Substitutions in an antibody Fv against an Immunity protein 30 domain-containing protein

A tryptophan on a helix, with tyrosines and histidines for company, marked the site on this target, an Immunity protein 30 domain-containing protein from Bacteroidota. All structures and binding outcomes described here were computed, not measured.

Target sequence: MDIETLVQRLNAINPNDESLYEVDAIIALLNNLDVHEAKKAIEPLLKIFERLDEGHYDGVLWSIIHGIEGLKEYEDDLIVSVNRCPNEYNLLMINRILNSGQRTFKSTDYLSLLQDLHRDNKLSPYLKGEIGDYIDRHS

Starting Fv: VH: QITLKESGPTLVKPTQTLTLTCTVSGFSLTKAGVHWIRQPPGKALEWLGVIWGFPLKYYNAAFMSRLTITKDNSKNQVVLTMNNMDPVDTATYYCARSSGLYTSVDYWGQGTLVTVSS VL: DIQMTQSPSSLSASVGDRVTITCKASQDNGQSLAWYQQKPGKAPKLLIYDAGRRQTGVPDRFSGSGYGTDFTFTISSLQPEDIATYFCQQSYGPTWTFGQGTKLEIK

The two are predicted to dock like this:
């Protein structure tokens, strides 16, 4: 199965119902592709988090985090995702990069990015609380 | 308040089927996973399996052939069924909630000791 | 299945000592590792998740670190109430594994 078809399947997932569970099968198929082709799935995978309702938790969502982290070279897509639609999972991935000791990527300082988001009044109080906690851990 | 409580028989004969019920409160079974974990007396914790929202189940391969986890969201109950019990299955059985965003368990039941003997 | 090798299996230390417990994963586990404390007769209690993130209400003397296959749990200054068995737990894949445990005693 080619990468274009897998990307179409990822884009069709509604993460708020049982179609989310298709992601495990899709990640398994990505592991059979050339890694440079498989990396084309990073943005579609991140967009699944962008469609997820706040407070919805499921273990398969960690398959997405681990899948993206295992593909490597995801930082550009992650930063774009965070700026487009900050959410519990893409912000958690920023915090996980900071925990590993990486403070910057190209022109982006992760702590500064979090500080800018924390000042954004459009975000929910819950999400601002999580961002604040991440800032405190790394300041 | 988040709570989990295990209930069921405390004594089972070899070859019988064990059924344990985990009754939960303070969270939705459609939005969090519930794990079953056991501990033989004086031994390490053993992860048995998990059930997620819609539902999605994963089992420890060593127990997969005789283990079933089911749930009833409206009753706030998660049920462990383990066939063909043996004295080596004597253990304290826990249910525990996934910690939301993270891959760990933060709330545990008190546990129930199940003894398997003739 | 990811195997977890926890060391040492038992440890005896004095109040105020720095205590270190290690876990090795059979495969790259990223940061997907938690540490639990279990006192006799009690259910385990989560201390550390995501390799180094402390659970709410856990004292600062408890910490975790590591990435990939090698993980460390530290008690910076041992207290009498820290007598327990400590378990690591991996969660990289959809099935989880606990380490064998480390029994900690006070001299």
């Amino acid at each position: 199965m080619d990468i274009e078809t897998l990307v179409q399947r990822l884009n069709a997932i509604n993460p708020n119902d049982e179609s989310l569970y298709e992601v495990d099968a899709i990640i398994a198929l990505l592991n059979n592709l050339d890694v440079h082709e498989a990396k084309k799935a990073i943005e579609p995978l991140l967009k699944i988090f962008e469609r997820l309702d706040e407070g919805h938790y499921d273990g398969v969502l960690w398959s997405i985090i681990h899948g993206i982290e295992g593909l490597k070279e995801y930082e550009d897509d992650l930063i774009v995702s965070v700026n487009r639609c900050p959410n519990e999972y893409n912000l958690l991935m920023i915090n996980r990069i900071l925990n590993s000791g990486q403070r910057t990527f190209k022109s982006t300082d992760y702590l500064s990015l979090l500080q800018d988001l924390h000042r954004d009044n459009k975000l929910s109080p819950y999400l601002k609380g999580e961002i604040g906690d991440y800032i405190d851990r790394h300041s | 308040q988040i709570t989990l409580k295990e209930s069921g028989p405390t004594l089972v004969k070899p070859t019988q089927t064990l059924t344990l019920t985990c009754t939960v409160s303070g969270f939705s079974l459609t939005k969090a996973g519930v794990h079953w974990i056991r501990q033989p007396p004086g031994k390490a914790l053993e992860w048995l399996g998990v059930i997620w929202g819609f539902p999605l189940k994963y089992y420890n391969a060593a127990f997969m052939s005789r283990l079933t986890i089911t749930k009833d969201n409206s009753k706030n109950q998660v049920v462990l069924t383990m066939n063909n019990m043996d004295p080596v299955d004597t253990a304290t059985y826990y249910c525990a909630r996934s910690s939301g965003l993270y891959t760990s368990v933060d709330y545990w039941g008190q546990g129930t000791l199940v003894t398997v003997s003739s | 299945d990811i195997q977890m090798t926890q060391s040492p299996s038992s440890l005896s230390a004095s109040v105020g000592d720095r205590v270190t417990i290690t876990c090795k994963a059979s495969q790259d586990n990223g940061q997907s590792l938690a540490w639990y404390q279990q006192k006799p007769g009690k259910a385990p209690k989560l201390l550390i998740y995501d390799a180094g993130r402390r659970q709410t209400g856990v004292p600062d003397r408890f910490s975790g670190s590591g990435y990939g296959t090698d993980f460390t749990f530290t008690i910076s200054s041992l207290q009498p109430e820290d007598i327990a068995t400590y378990f690591c737990q991996q969660s990289y894949g959809p099935t989880w594994t606990f380490g064998q445990g480390t029994k900690l005693e006070i001299k």

HC and LC denote the binder's heavy and light chains, each numbered sequentially rather than by an antibody scheme. In the starting model, CDR-H2 lay across target Tyr21 and the stretch from His56 to Gly59, while CDR-H3 reached target Trp62 and Tyr89. The light chain made largely polar contacts, notably with target His66 and Arg96.

Prediction placed HC Lys31→Glu/Ala32→Asn/Trp52→Tyr far below the starting design. The two CDR-H1 residues had only grazed target Tyr57, whereas HC Trp52 in CDR-H2 had rested against target Tyr57, Asp58 and Gly59. The variant could not be placed reliably on the target. Losing the broad indole ring was a plausible cause, though not an isolated one.

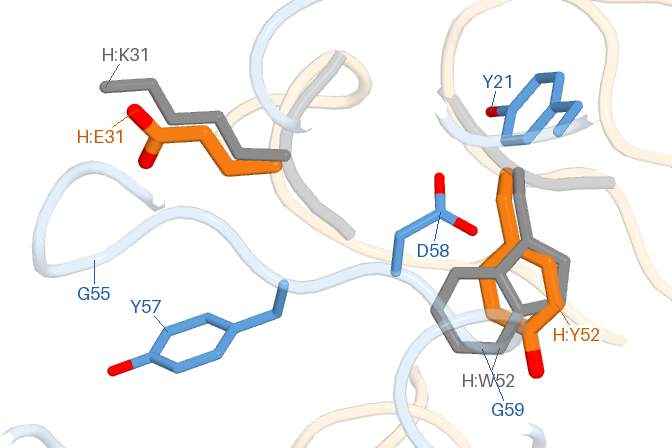
HC Trp52→Tyr and Lys31→Glu laid onto the earlier pose near target Tyr57, Asp58 and Gly59, with old side chains gray, new ones orange and target residues blue. Each close-up shows one of several predicted models, with close polar atoms joined by dashes; the description keeps to bonds found in a majority of the models.

When HC Leu56→Trp was introduced, predicted binding held steady. The larger CDR-H2 side chain kept leucine's contact with target Tyr21 and added Asp58, but packing against target Glu18 and Leu92 was lost elsewhere. Gains and losses may have cancelled, and leucine was retained.

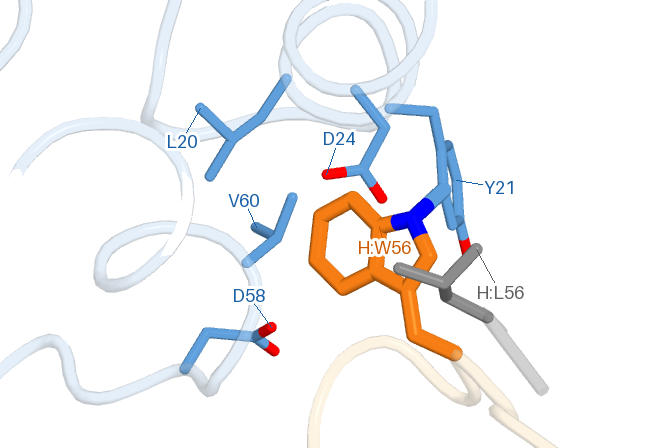
HC Leu56→Trp beside target Tyr21 and Asp58.

With HC Leu56→Val/Leu101→Val, modelled affinity fell steeply, and no dependable complex emerged. HC Leu56 had touched target Tyr21, and HC Leu101 in CDR-H3 had fitted against target Tyr57, Glu88 and Tyr89. Valine is also hydrophobic, but it is shorter and branches nearer the backbone, so it may have fallen short at either position.

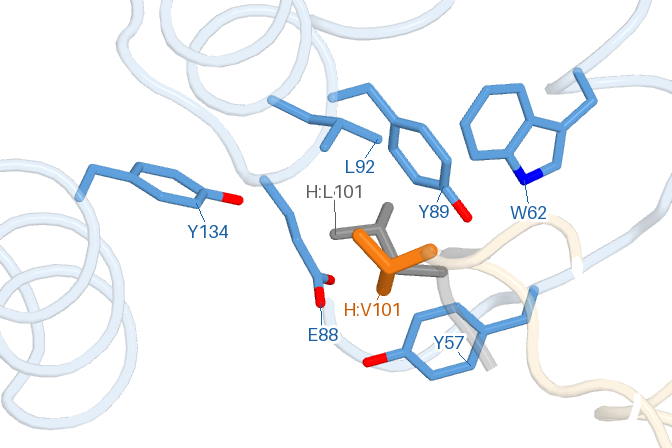
HC Leu101→Val among target Tyr57, Trp62, Glu88 and Tyr89.

Binding after HC Lys31→Ser/Ala32→Asn/Phe54→Asp was predicted to be much weaker, with the binder's position uncertain. HC Phe54 in CDR-H2 had covered target Asn16, Asp17, Glu18, Tyr21 and His56. Aspartate would remove that aromatic surface and bring a negative charge toward two acidic residues, a likely penalty, although the CDR-H1 substitutions could have contributed.

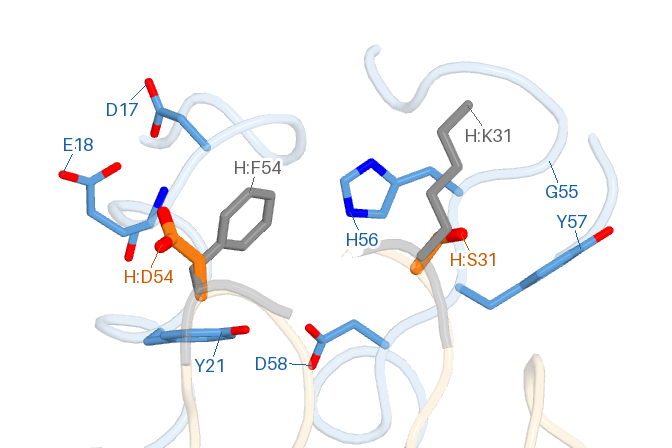
HC Phe54→Asp and Lys31→Ser laid onto the earlier pose near target Asp17, Glu18, Tyr21 and His56.

Taken alone, LC Ser91→Tyr gave a variant expected to bind less tightly than the starting design. Both side chains at this CDR-L3 position merely brushed target His66, so the contacts did not explain the decline.

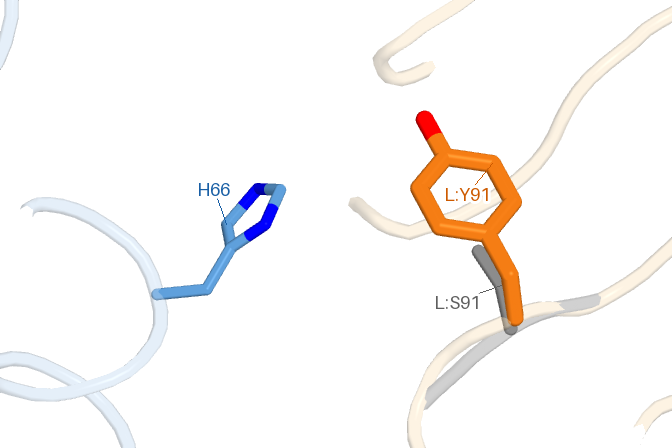
LC Ser91→Tyr near target His66, with the old binder laid onto the new pose.

Computed binding with LC Arg53→Pro/Ser91→Ile/Tyr92→Phe held. In CDR-L2, proline touched target Asn99, giving up arginine's salt bridge to Asp133 and packing on Tyr134 but also removing a positive charge near Arg137. LC Ile91 stayed marginal. LC Phe92 kept both the packing and the backbone hydrogen bond to target His66, neither of which required tyrosine's hydroxyl. None of these substitutions was carried forward.

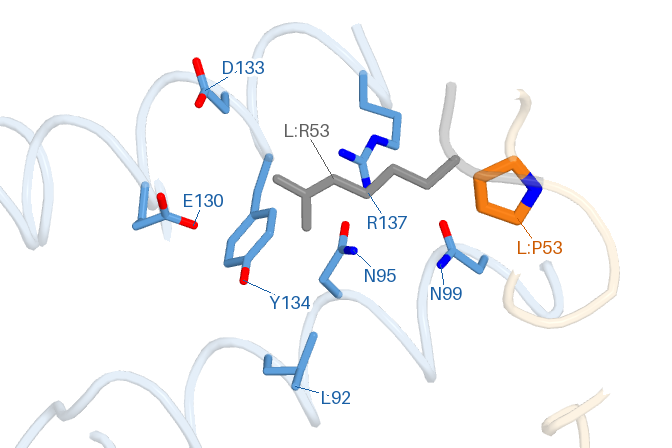
LC Arg53→Pro near target Asn99, Asp133, Tyr134 and Arg137.

Modelling put HC Thr103→Ile/LC Asp50→Tyr level with the starting design, which remained the best design so far. In CDR-H3, isoleucine added target Gly59 to the existing Trp62 contact. In CDR-L2, tyrosine traded the salt bridge with target Arg96 for a hydrogen bond and leaned on Trp62. Extra packing may have offset the lost charge pair.

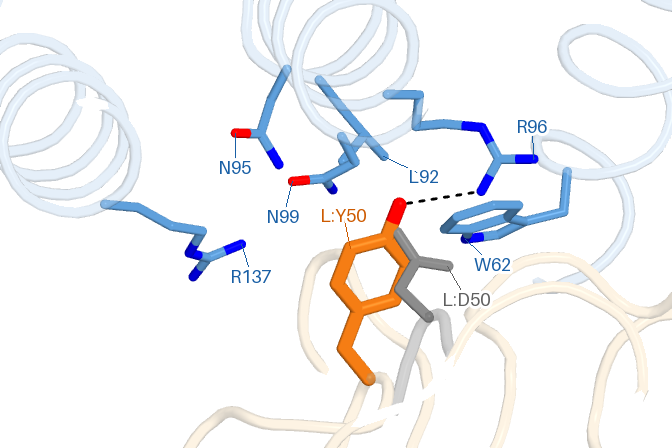
LC Asp50→Tyr beside target Trp62 and Arg96.

When HC Thr30→Gln was introduced, predicted binding stayed about the same. This CDR-H1 position only skimmed target His56 with either residue, so the longer side chain apparently found little to engage. It was not kept.

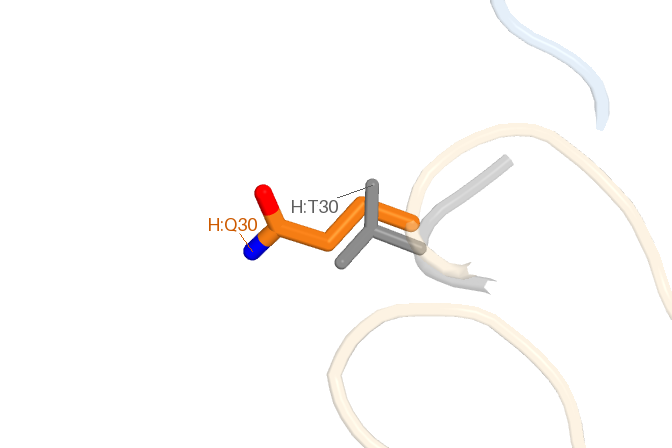
HC Thr30→Gln, with no target residue close enough to be drawn.

Where HC Phe54→Ile/LC Asp50→Ile/LC Tyr92→Arg was made, computed affinity dropped sharply, and the model offered no trustworthy arrangement. Each substitution carried a possible cost. The first removed the ring beside target Tyr21, the second removed the charge partner of target Arg96, and the third replaced the ring against target His66 with a flexible, positive side chain.

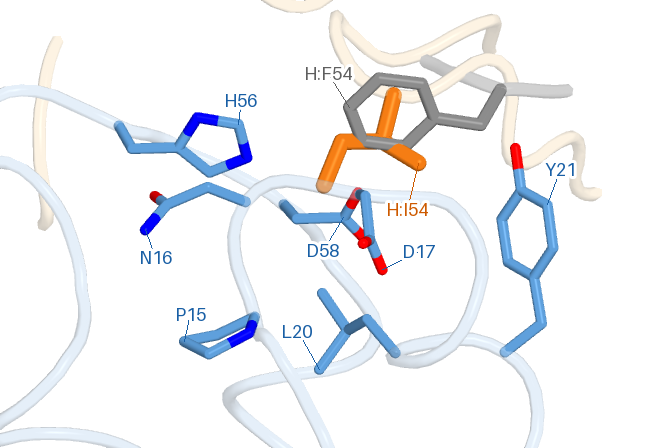
HC Phe54→Ile near target Asn16, Asp17, Tyr21 and His56.

Binding after LC Arg53→Thr was predicted to be stronger. Arginine had paired with target Asp133 and lain against Tyr134, but it also sat near the positive Arg137. The small, neutral threonine packed against target Arg137 instead, suggesting that relief from repulsion outweighed the lost salt bridge. Proline had removed the same charge without a net gain, but it constrains the backbone and came with two other substitutions. The threonine variant became the best design so far.

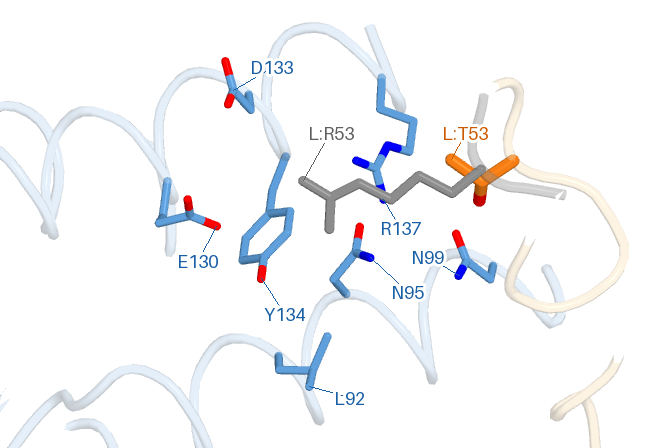
LC Arg53→Thr near target Asp133, Tyr134 and Arg137.

The HC Ala32→Asn/Thr103→Tyr variant was expected to bind far more tightly than the best design so far. Threonine had packed only against target Trp62. Tyrosine spread across target Asp58, Trp62 and Tyr89, and hydrogen-bonded to Tyr89 and the Asp58 backbone, as suits a ring with a polar tip. HC Asn32 scarcely reached target Tyr57, but its neighbour HC Lys31 gained packing on target His56 and a backbone-to-backbone hydrogen bond with Tyr57. Either substitution could therefore have helped, and both were kept. Asparagine's presence here also suggested that it had not by itself caused the earlier steep losses.

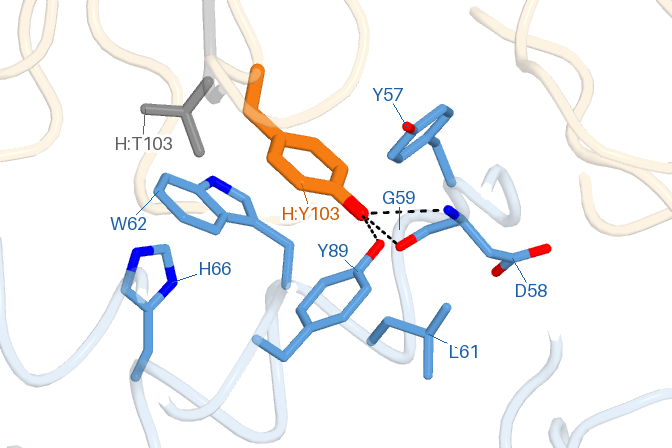
HC Thr103→Tyr among target Asp58, Trp62 and Tyr89.

Predicted binding with HC Gly100→Ala worsened, and glycine stayed. Alanine's methyl group pressed against target Tyr57, which glycine had hardly touched, so more contact did not mean a better design. CDR-H3 may have needed glycine's small size or backbone freedom here.

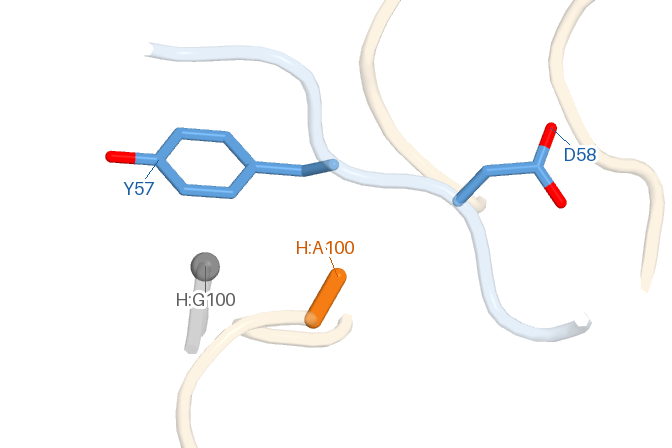
HC Gly100→Ala beside target Tyr57 and Asp58.

Prediction ranked HC Lys31→Tyr/HC Trp52→Lys/LC Ser91→Leu far below the best design so far. HC Tyr31 still met target His56 but lost the backbone bond to Tyr57. HC Lys52 made only glancing contact where tryptophan had covered target Tyr57 through Gly59, and LC Leu91 lacked the backbone bond that serine had by then formed with target Trp62. HC Phe54 also lost part of its hold, hinting at a wider disturbance of CDR-H2. New polar contacts elsewhere did not compensate.

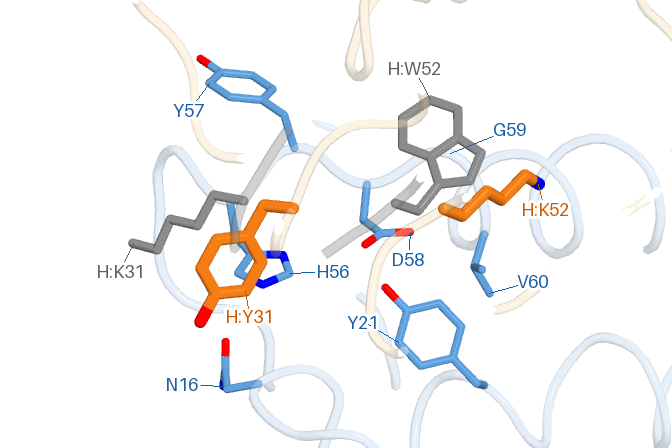
HC Lys31→Tyr and Trp52→Lys near target His56, Tyr57, Asp58 and Gly59.

When HC Gly53→Pro/LC Gly52→Thr/LC Pro94→Ser was introduced, predicted binding improved, and all three were carried forward. In CDR-H2, proline exchanged glycine's backbone hydrogen bond to target Tyr21 for packing on Asp58, and may have stiffened the loop. LC Thr52 lightly touched target Asn99, and LC Ser94 brushed target Asp24 and Ser63, where neither predecessor had made steady contact. HC Tyr102 gained a hydrogen bond to target Tyr134, while CDR-H2 lost some packing on target His56 and Tyr57. No single substitution could be credited.

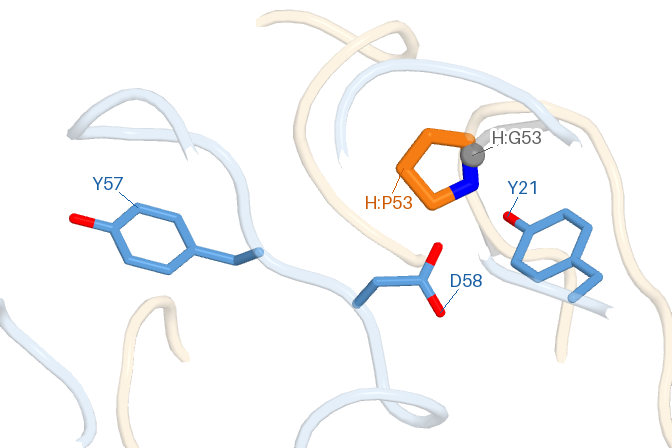
HC Gly53→Pro near target Tyr21, Tyr57 and Asp58.

With HC Trp52→His/Phe54→Tyr/Leu101→Gly, modelled affinity fell a long way, leaving no reliable complex to inspect. Histidine offered a smaller ring to target Asp58 and Gly59, tyrosine added a hydroxyl at the patch around target Tyr21, and glycine removed the side chain that had met target Tyr57, Glu88, Tyr89 and Leu92. Lost packing was the likely reason.

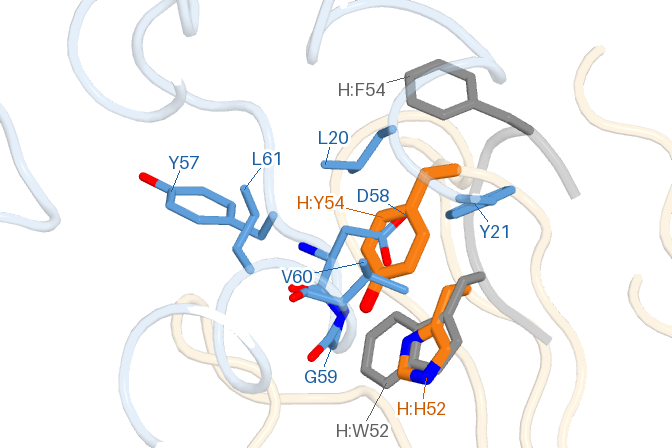
HC Phe54→Tyr and Trp52→His laid onto the earlier pose near target Tyr21, Asp58 and Gly59.

The best design overall combined HC Ala32→Asn/Gly53→Pro/Thr103→Tyr with LC Gly52→Thr/Arg53→Thr/Pro94→Ser. It was predicted to bind far better than the start, with a confidently modelled interface.

Final Fv: VH: QITLKESGPTLVKPTQTLTLTCTVSGFSLTKNGVHWIRQPPGKALEWLGVIWPFPLKYYNAAFMSRLTITKDNSKNQVVLTMNNMDPVDTATYYCARSSGLYYSVDYWGQGTLVTVSS VL: DIQMTQSPSSLSASVGDRVTITCKASQDNGQSLAWYQQKPGKAPKLLIYDATTRQTGVPDRFSGSGYGTDFTFTISSLQPEDIATYFCQQSYGSTWTFGQGTKLEIK

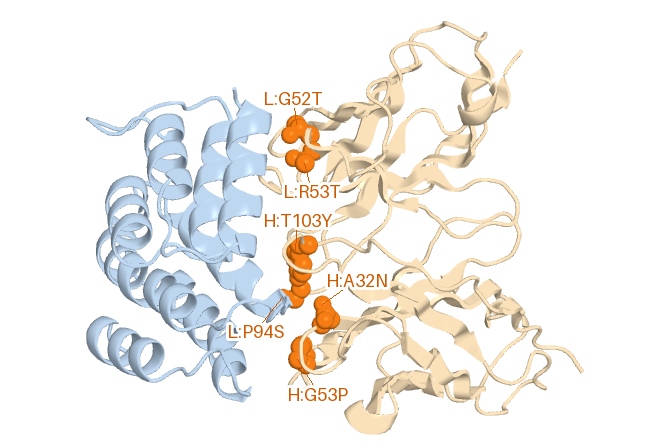
The whole final complex, with the target pale blue, the binder pale orange and side chains that differ from the start as orange spheres.

The predictions favored a heavy-chain core of large hydrophobic side chains: HC Trp52 against target Asp58 and Gly59, HC Phe54 by target Tyr21, and HC Leu101 between target Tyr57 and Tyr89. As parts of combined changes, they also favored proline at HC 53 and tyrosine at HC 103, which in the final model lay against target Gly59, Trp62 and His66. Around this core, the preferred design kept LC Asp50 paired with target Arg96, an aromatic ring at LC 92 against target His66, and a neutral threonine at LC 53 beside target Arg137.

Single substitutions argued against arginine at LC 53, tyrosine at LC 91 and even an added methyl at HC Gly100. Every variant that replaced HC Trp52, Phe54 or Leu101 was predicted to bind far worse, so although none of those replacements was tested alone, the predictions favored leaving all three in place.